Biochemist: The target is an ArsR family transcriptional regulator from Aquitalea magnusonii: METITAAELLAALGHESRLAIFRLLVEAGPQGITASAIGEQLGIPNATLSFHLSHLSRVGLIKGERESRFIRYCAAYHMMDQLIAFLTRNCCQGQPCLPMAAACGGSGHCPAPHADTPELKS

The starting binder is: GKAEIILRIFREYNLGNIDDMEAFRRAARELKKNGITASDVEDVFLETGDLDLQVVANFMKEMEQ

The predicted pose of the binder on its target:
């Protein structure tokens, strides 16, 4: 991922409404949710919501599928993964340095998923 | 026809490339002045898949309320 692409993604997420929308879609899973359901849950007027959804879609953070008269949106999980990888690549000169809680997205417990496996250092 | 007017105004207001909600509101007002309905704009959205056309149509509907 290029730095300019990462900057565009971060700028899109640097808006309170767009960040809330993106987090909701990430939580919803790959099947996504309709634009009307997003607006109902977040309390965003339909026209304003569609403006923000179009921006998130343009930068590639979400994907909209037309279902007759409404649009269903899902997060672009691969794009999110690439952004996270960009932000964390070469962290501490290639050594694991992120706290386990941050790596688990706040779940509180990540099984030691090979982050501290001695063989990886040997 | 109506599709040509819709696409011309879309380009005139730079809607595919701008992060400015007021530009979408201005385009919606201009379309209404040309006798274009939100449904007319949605028909062009169905043909092109351009999400920003649905954004304009939604502002046009908002203005009817």
């Amino acid at each position: 991922m290029e730095t300019i692409t990462a900057a565009e993604l971060l700028a899109a997420l640097g808006h309170e409404s767009r960040l809330a929308i993106f987090r909701l879609l990430v939580e919803a899973g790959p099947q996504g949710i309709t634009a009307s359901a997003i607006g109902e849950q977040l309390g965003i007027p339909n026209a304003t919501l569609s403006f923000h959804l179009s921006h998130l879609s343009r930068v590639g953070l979400i994907k909209g599928e037309r279902e007759s008269r409404f649009i269903r949106y899902c997060a672009a999980y691969h794009m999110m993964d690439q952004l996270i990888a960009f932000l964390t690549r070469n962290c501490c000169q290639g050594q694991p340095c992120l706290p386990m809680a941050a790596a688990c997205g706040g779940s509180g417990h990540c099984p030691a998923p090979h982050a501290d496996t001695p063989e990886l250092k040997s | 026809g109506k599709a040509e007017i819709i696409l011309r105004i879309f380009r005139e207001y730079n809607l595919g490339n701008i992060d400015d909600m007021e530009a979408f509101r201005r385009a919606a007002r201009e379309l209404k002045k040309n006798g274009i309905t939100a449904s007319d704009v949605e028909d062009v959205f169905l043909e092109t898949g351009d999400l920003d056309l649905q954004v304009v149509a939604n502002f046009m509907k908002e203005m009817e309320q």

Structural biologist: All structures and binding outcomes here are computed estimates, untested by experiment.

Biochemist: Binder F45, in helix 3, rests against target R66 and I71, and F59, in helix 4, against target A47. Is F45L with F59I predicted to be a stronger or weaker candidate?

Structural biologist: Much weaker, it seems, with no reliable docking. The smaller side chains may cover too little surface, though either edit could be responsible.

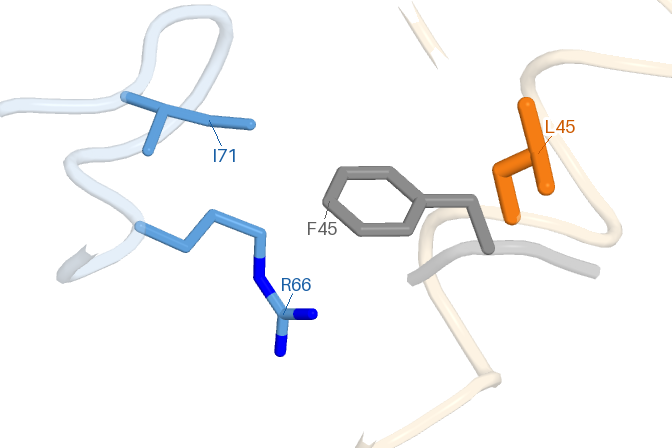
F45L near target R66 and I71, overlaid on the earlier pose, with the old side chain gray, the new orange and target residues blue. The close-ups each come from a single predicted structure, whose polar contacts are dashed; only those that persist from model to model count as bonds in the text.

Biochemist: Binder F10 and A57 have no steady target contact. Is F10H with A57S predicted to bind more weakly or more strongly?

Structural biologist: Far more weakly, most likely, with no convincing pose in the model. Contacts don't explain it; perhaps the added polarity unsettles the binder's fold.

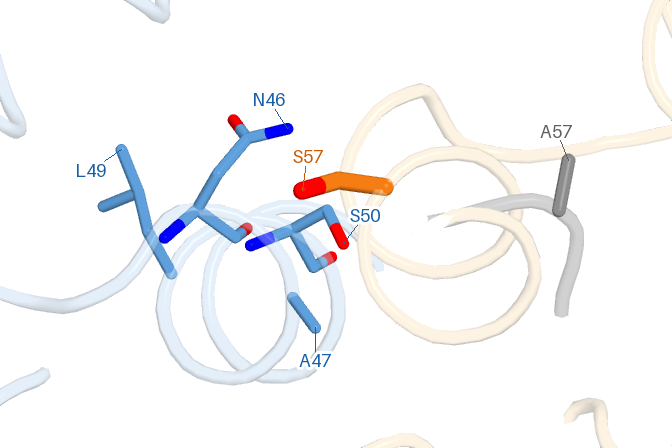
A57S near target N46, A47, L49 and S50, overlaid on the earlier pose.

Biochemist: Binder loop residue I18 grazes target F51. Up, down or flat after I18T?

Structural biologist: Up, by prediction, so this becomes the reference. Threonine grazes target F51 and R58. A smaller, polar residue may suit this loop, but such faint contacts explain little.

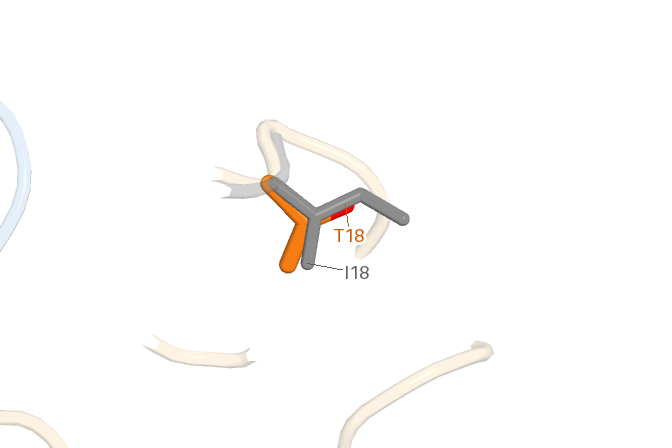
I18T, with no target residue close enough to draw.

Biochemist: Binder L51, in helix 4, leans on target S54. How does L51G compare with the reference?

Structural biologist: It is predicted to bind far more weakly. Glycine keeps no steady contact, so the loss probably reflects missing packing, and perhaps a floppier helix.

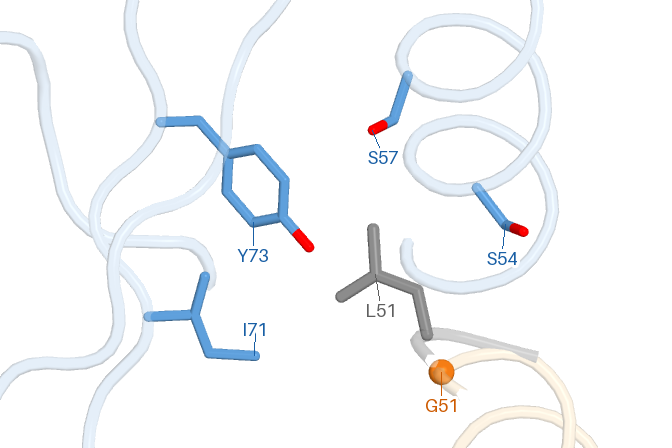
L51G near target S54, S57, I71 and Y73.

Biochemist: Binder F59 covers target A47. Is complex formation favoured or disfavoured by F59M?

Structural biologist: Strongly disfavoured in the model. Methionine only brushes A47, suggesting that a broad ring covers that small methyl group better than a flexible chain does.

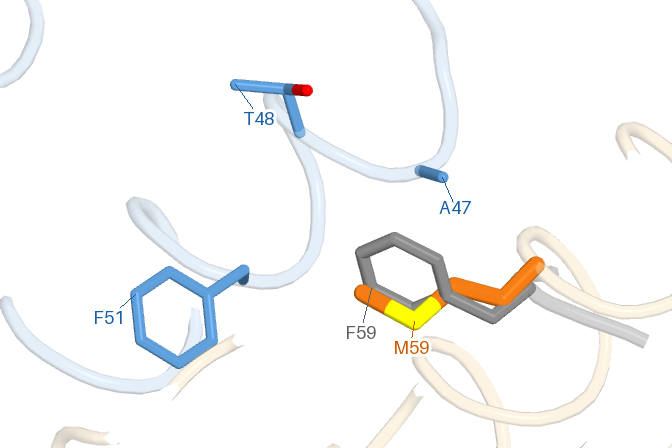
F59M near target A47, T48 and F51.

Biochemist: Binder V55, in helix 4, sits against target S50 and F51, beside the F59 contact with A47. What's the verdict on V55P with F59L?

Structural biologist: Very unfavourable for predicted binding, and no dependable pose emerges. Proline may distort the helix while leucine removes the ring; their effects can't be separated.

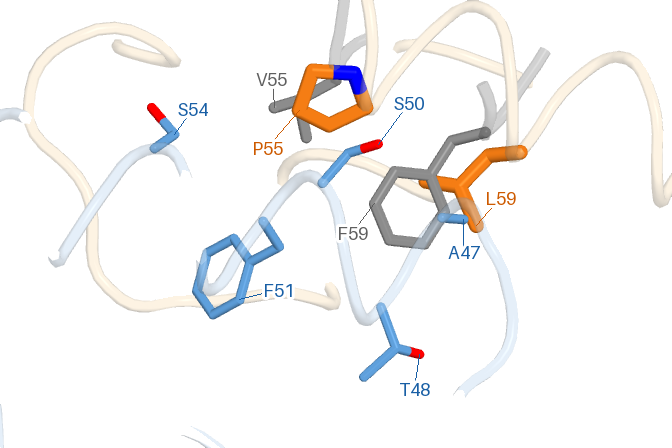
V55P and F59L near target A47, T48, S50, F51 and S54.

Biochemist: Binder D19, in a loop, forms a salt bridge with target R18 and a hydrogen bond with H55. Is D19E, plus V55I at the S50 and F51 contact, predicted to be stronger or weaker?

Structural biologist: Much weaker, it seems, and the placement becomes uncertain. Both edits preserve chemistry but add a carbon, so at least one site may have little room to spare.

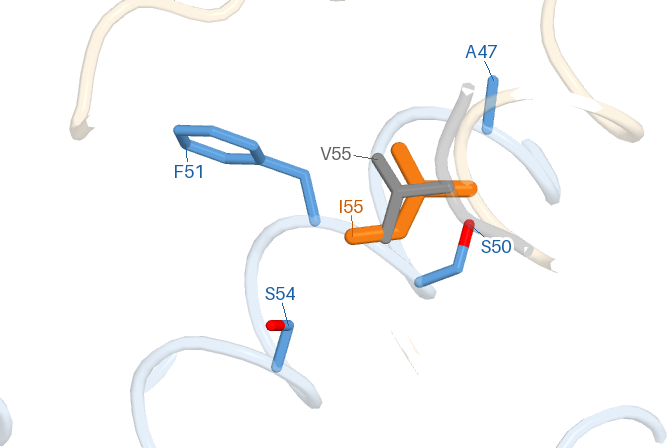
V55I near target A47, S50, F51 and S54.

Biochemist: Binder loop residue L15 just reaches target R58. Would L15S weaken or strengthen predicted binding?

Structural biologist: Weaken it greatly, most likely. Serine makes no steady contact, but losing so light a touch hardly explains that. Leucine may help shape the loop.

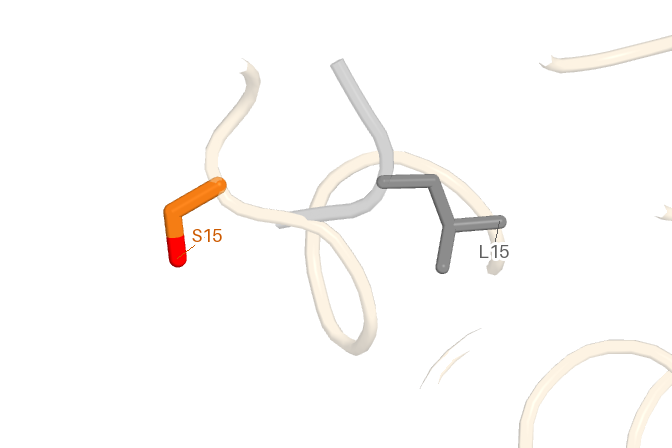
L15S, with the old binder overlaid on the new pose and no target residue close enough to draw.

Biochemist: Binder L46, in helix 3, lies against target R66, and L51 against target S54. Up, down or flat after L46E with L51S?

Structural biologist: Down, as computed, although E46 forms a salt bridge with R66 and S51 a hydrogen bond with S54. Polar groups must shed water to pair, and may not repay the lost leucine packing.

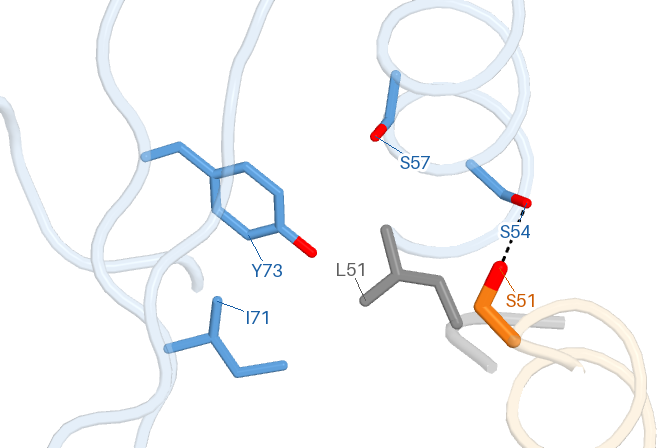
L51S near target S54, S57, I71 and Y73.

Biochemist: Binder M21, in helix 2, spans target T48 and F51, while F59 covers A47. How does M21I with F59V compare?

Structural biologist: It is predicted to bind more weakly. I21 keeps F51 but loses T48, and V59 only skims A47. Elsewhere, binder L46 gains a backbone hydrogen bond to target R66, while binder L51 and N58 settle against target Y73 and N46, respectively. These apparently cannot offset the shorter side chains.

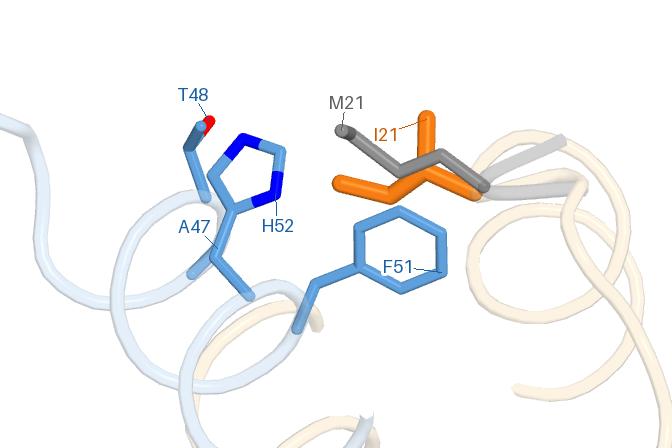
M21I near target A47, T48, F51 and H52.

Biochemist: Binder F24, in helix 2, meets target F51. Binder N58, in helix 4, touches target A47 and hydrogen-bonds to S50. Does F24Y with N58P favour the complex?

Structural biologist: It is heavily disfavoured in the prediction, with no trustworthy pose. I suspect proline, which cannot make that side-chain bond and disrupts helices, but this pair doesn't isolate it.

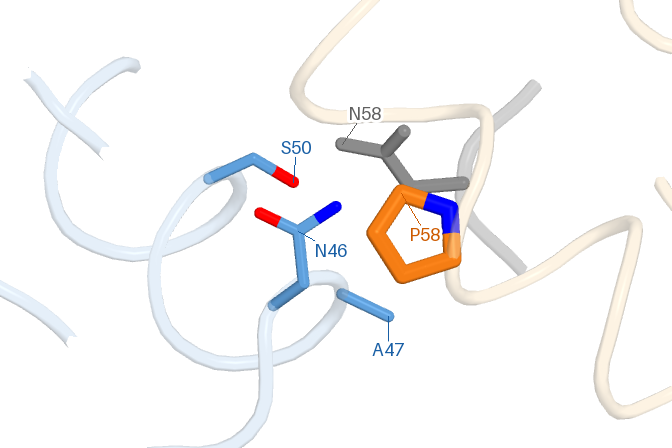
N58P near target N46, A47 and S50, overlaid on the earlier pose.

Biochemist: What's the verdict on M21A with F59L, at the binder's contacts with target T48, F51 and A47?

Structural biologist: Very unfavourable: far weaker predicted binding and no settled docking. Trimming both side chains probably leaves this patch poorly covered.

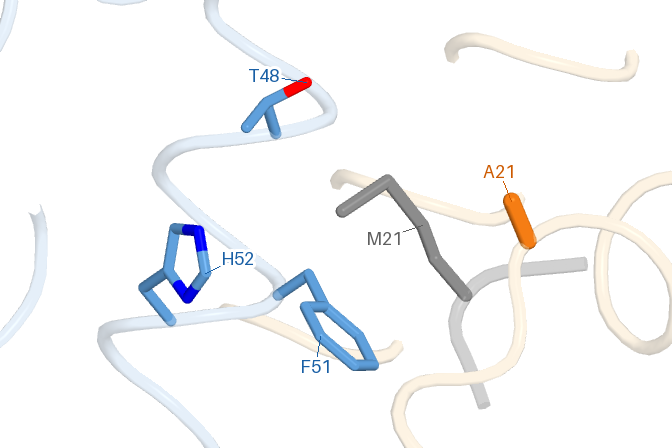
M21A near target T48, F51 and H52, overlaid on the earlier pose.

Biochemist: Is F24Y alone, where the binder's ring meets target F51, predicted to be a stronger or weaker candidate?

Structural biologist: Neither; it seems equivalent, so the reference keeps F24. Tyrosine still rests on F51, and its hydroxyl appears tolerated. That points further toward N58P in the earlier pair.

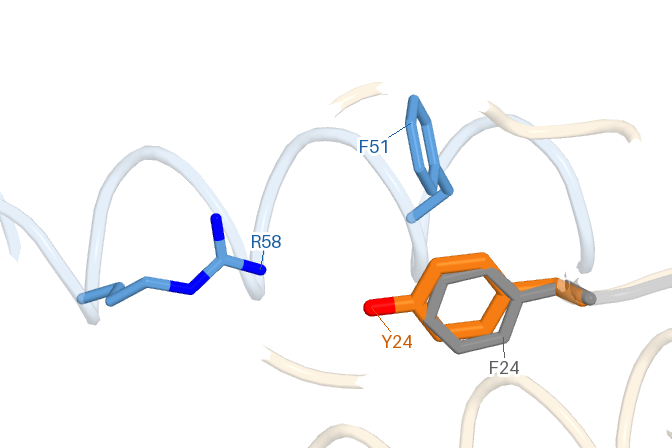
F24Y near target F51 and R58.

Biochemist: In the reference, binder F45 contacts target I71, and V55 contacts S50 and F51. Is F45E with V55Y predicted to bind more weakly or more strongly?

Structural biologist: Far more weakly, most likely, without a credible modelled pose. A charge may be a poor partner for I71, and tyrosine may overcrowd the valine's site.

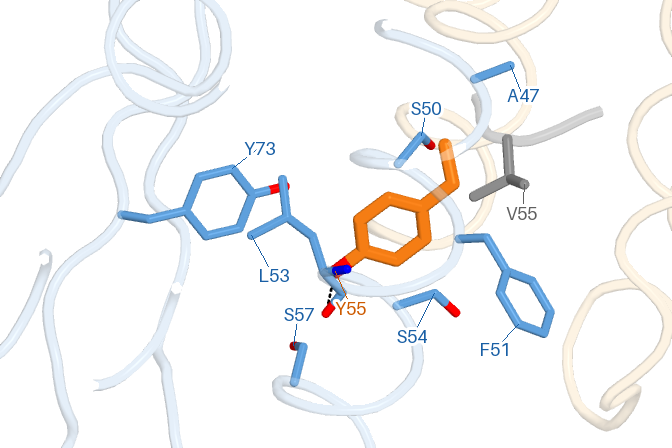
V55Y near target A47, S50, F51, L53, S54, S57 and Y73.

Biochemist: Binder Q54, in helix 4, has no steady target contact. Up, down or flat for Q54L plus F24Y beside target F51?

Structural biologist: Up in the model, and both edits enter the reference. Y24 stays on F51, and L54 brushes target I71. Binder F45 now also lies against target R66, to which L46 gains a backbone hydrogen bond. Since F24Y alone changes little, leucine probably drives the gain, perhaps by seating helix 3 better.

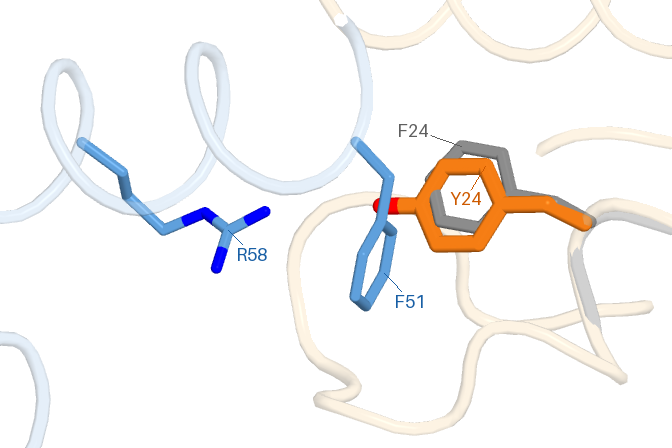
F24Y near target F51 and R58.

Biochemist: Neither binder N17, in a loop, nor M60, in helix 4, steadily contacts the target. How does N17K with M60I compare?

Structural biologist: It is predicted to bind about as the reference does, and isn't kept. Both replacements also lack steady contacts, which may explain the indifference.

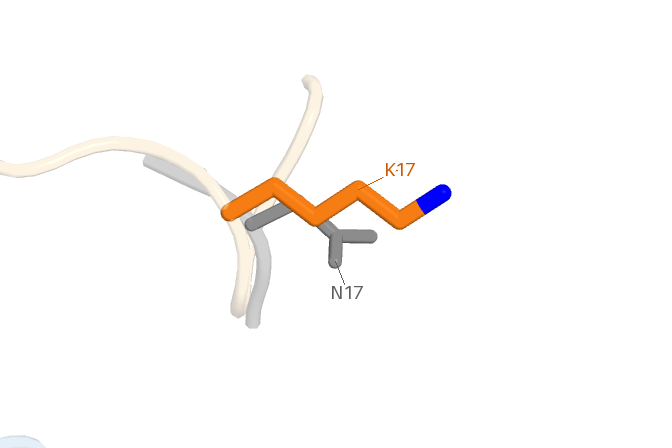
N17K, with no target residue close enough to draw.

Biochemist: Binder F45 lies against target R66 and I71, and L54 grazes I71. Is the complex favoured or disfavoured by F45Y with L54I?

Structural biologist: Disfavoured, by prediction. Y45 only skims R66 and I71, I54 lightly touches target S50 and I71, and binder L46 loses its backbone bond to R66. The added hydroxyl or the shifted branch may loosen the fit.

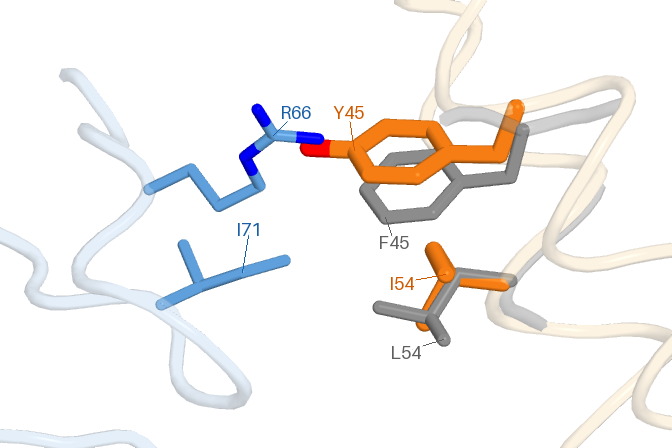
F45Y and L54I near target R66 and I71.

Biochemist: What's the verdict on L51T, where the binder's leucine leans on target S54?

Structural biologist: Unfavourable: weaker predicted binding, despite a hydrogen bond from threonine to S54. Together with the glycine and serine candidates, this suggests that nonpolar bulk matters more here.

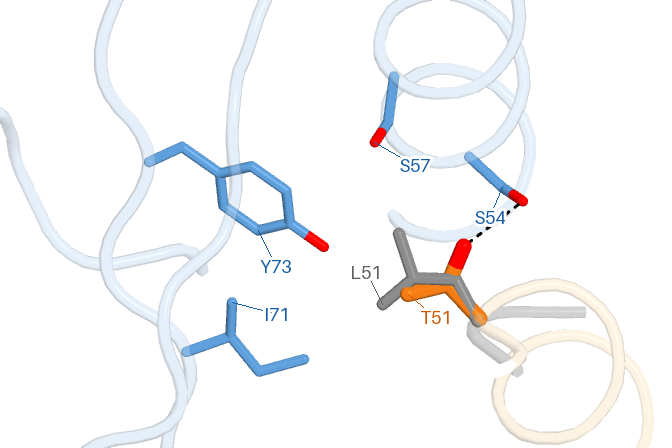
L51T near target S54, S57, I71 and Y73.

Biochemist: Which candidate comes out best overall?

Structural biologist: The one carrying I18T, F24Y and Q54L, predicted to bind far better than the start: GKAEIILRIFREYNLGNTDDMEAYRRAARELKKNGITASDVEDVFLETGDLDLLVVANFMKEMEQ

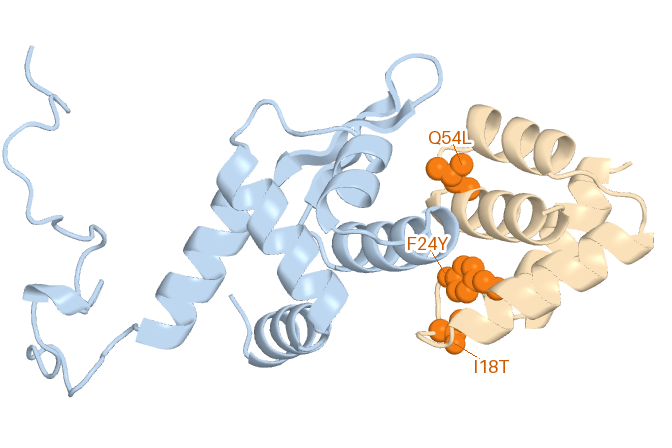
The final complex, with the target pale blue, the binder pale orange and the changed side chains as orange spheres.

Biochemist: What does this target want from a binder?

Structural biologist: The predictions favour close nonpolar packing along the target helix carrying A47 to S54. That means binder F59 over A47, a long M21 across T48 and F51, phenylalanine or tyrosine at 24 against F51, a compact V55 against S50 and F51, and L51 on S54. At the target's strands, they favour binder F45, L46 and L54 around R66 and I71.

The modelled polar anchors are binder D19 with target R18 and H55, binder D52 with target S54 and R58, and binder N58 with target N46 and S50. Backbone hydrogen bonds join binder G16 to target R58 and binder L46 to target R66. In the binder's loop, L15 and T18 are preferred despite little contact.

The predictions discourage replacing F59, trading leucine packing for polar bonds, and putting proline in helix 4. Several of these preferences rest on paired edits, so the individual contributions remain uncertain.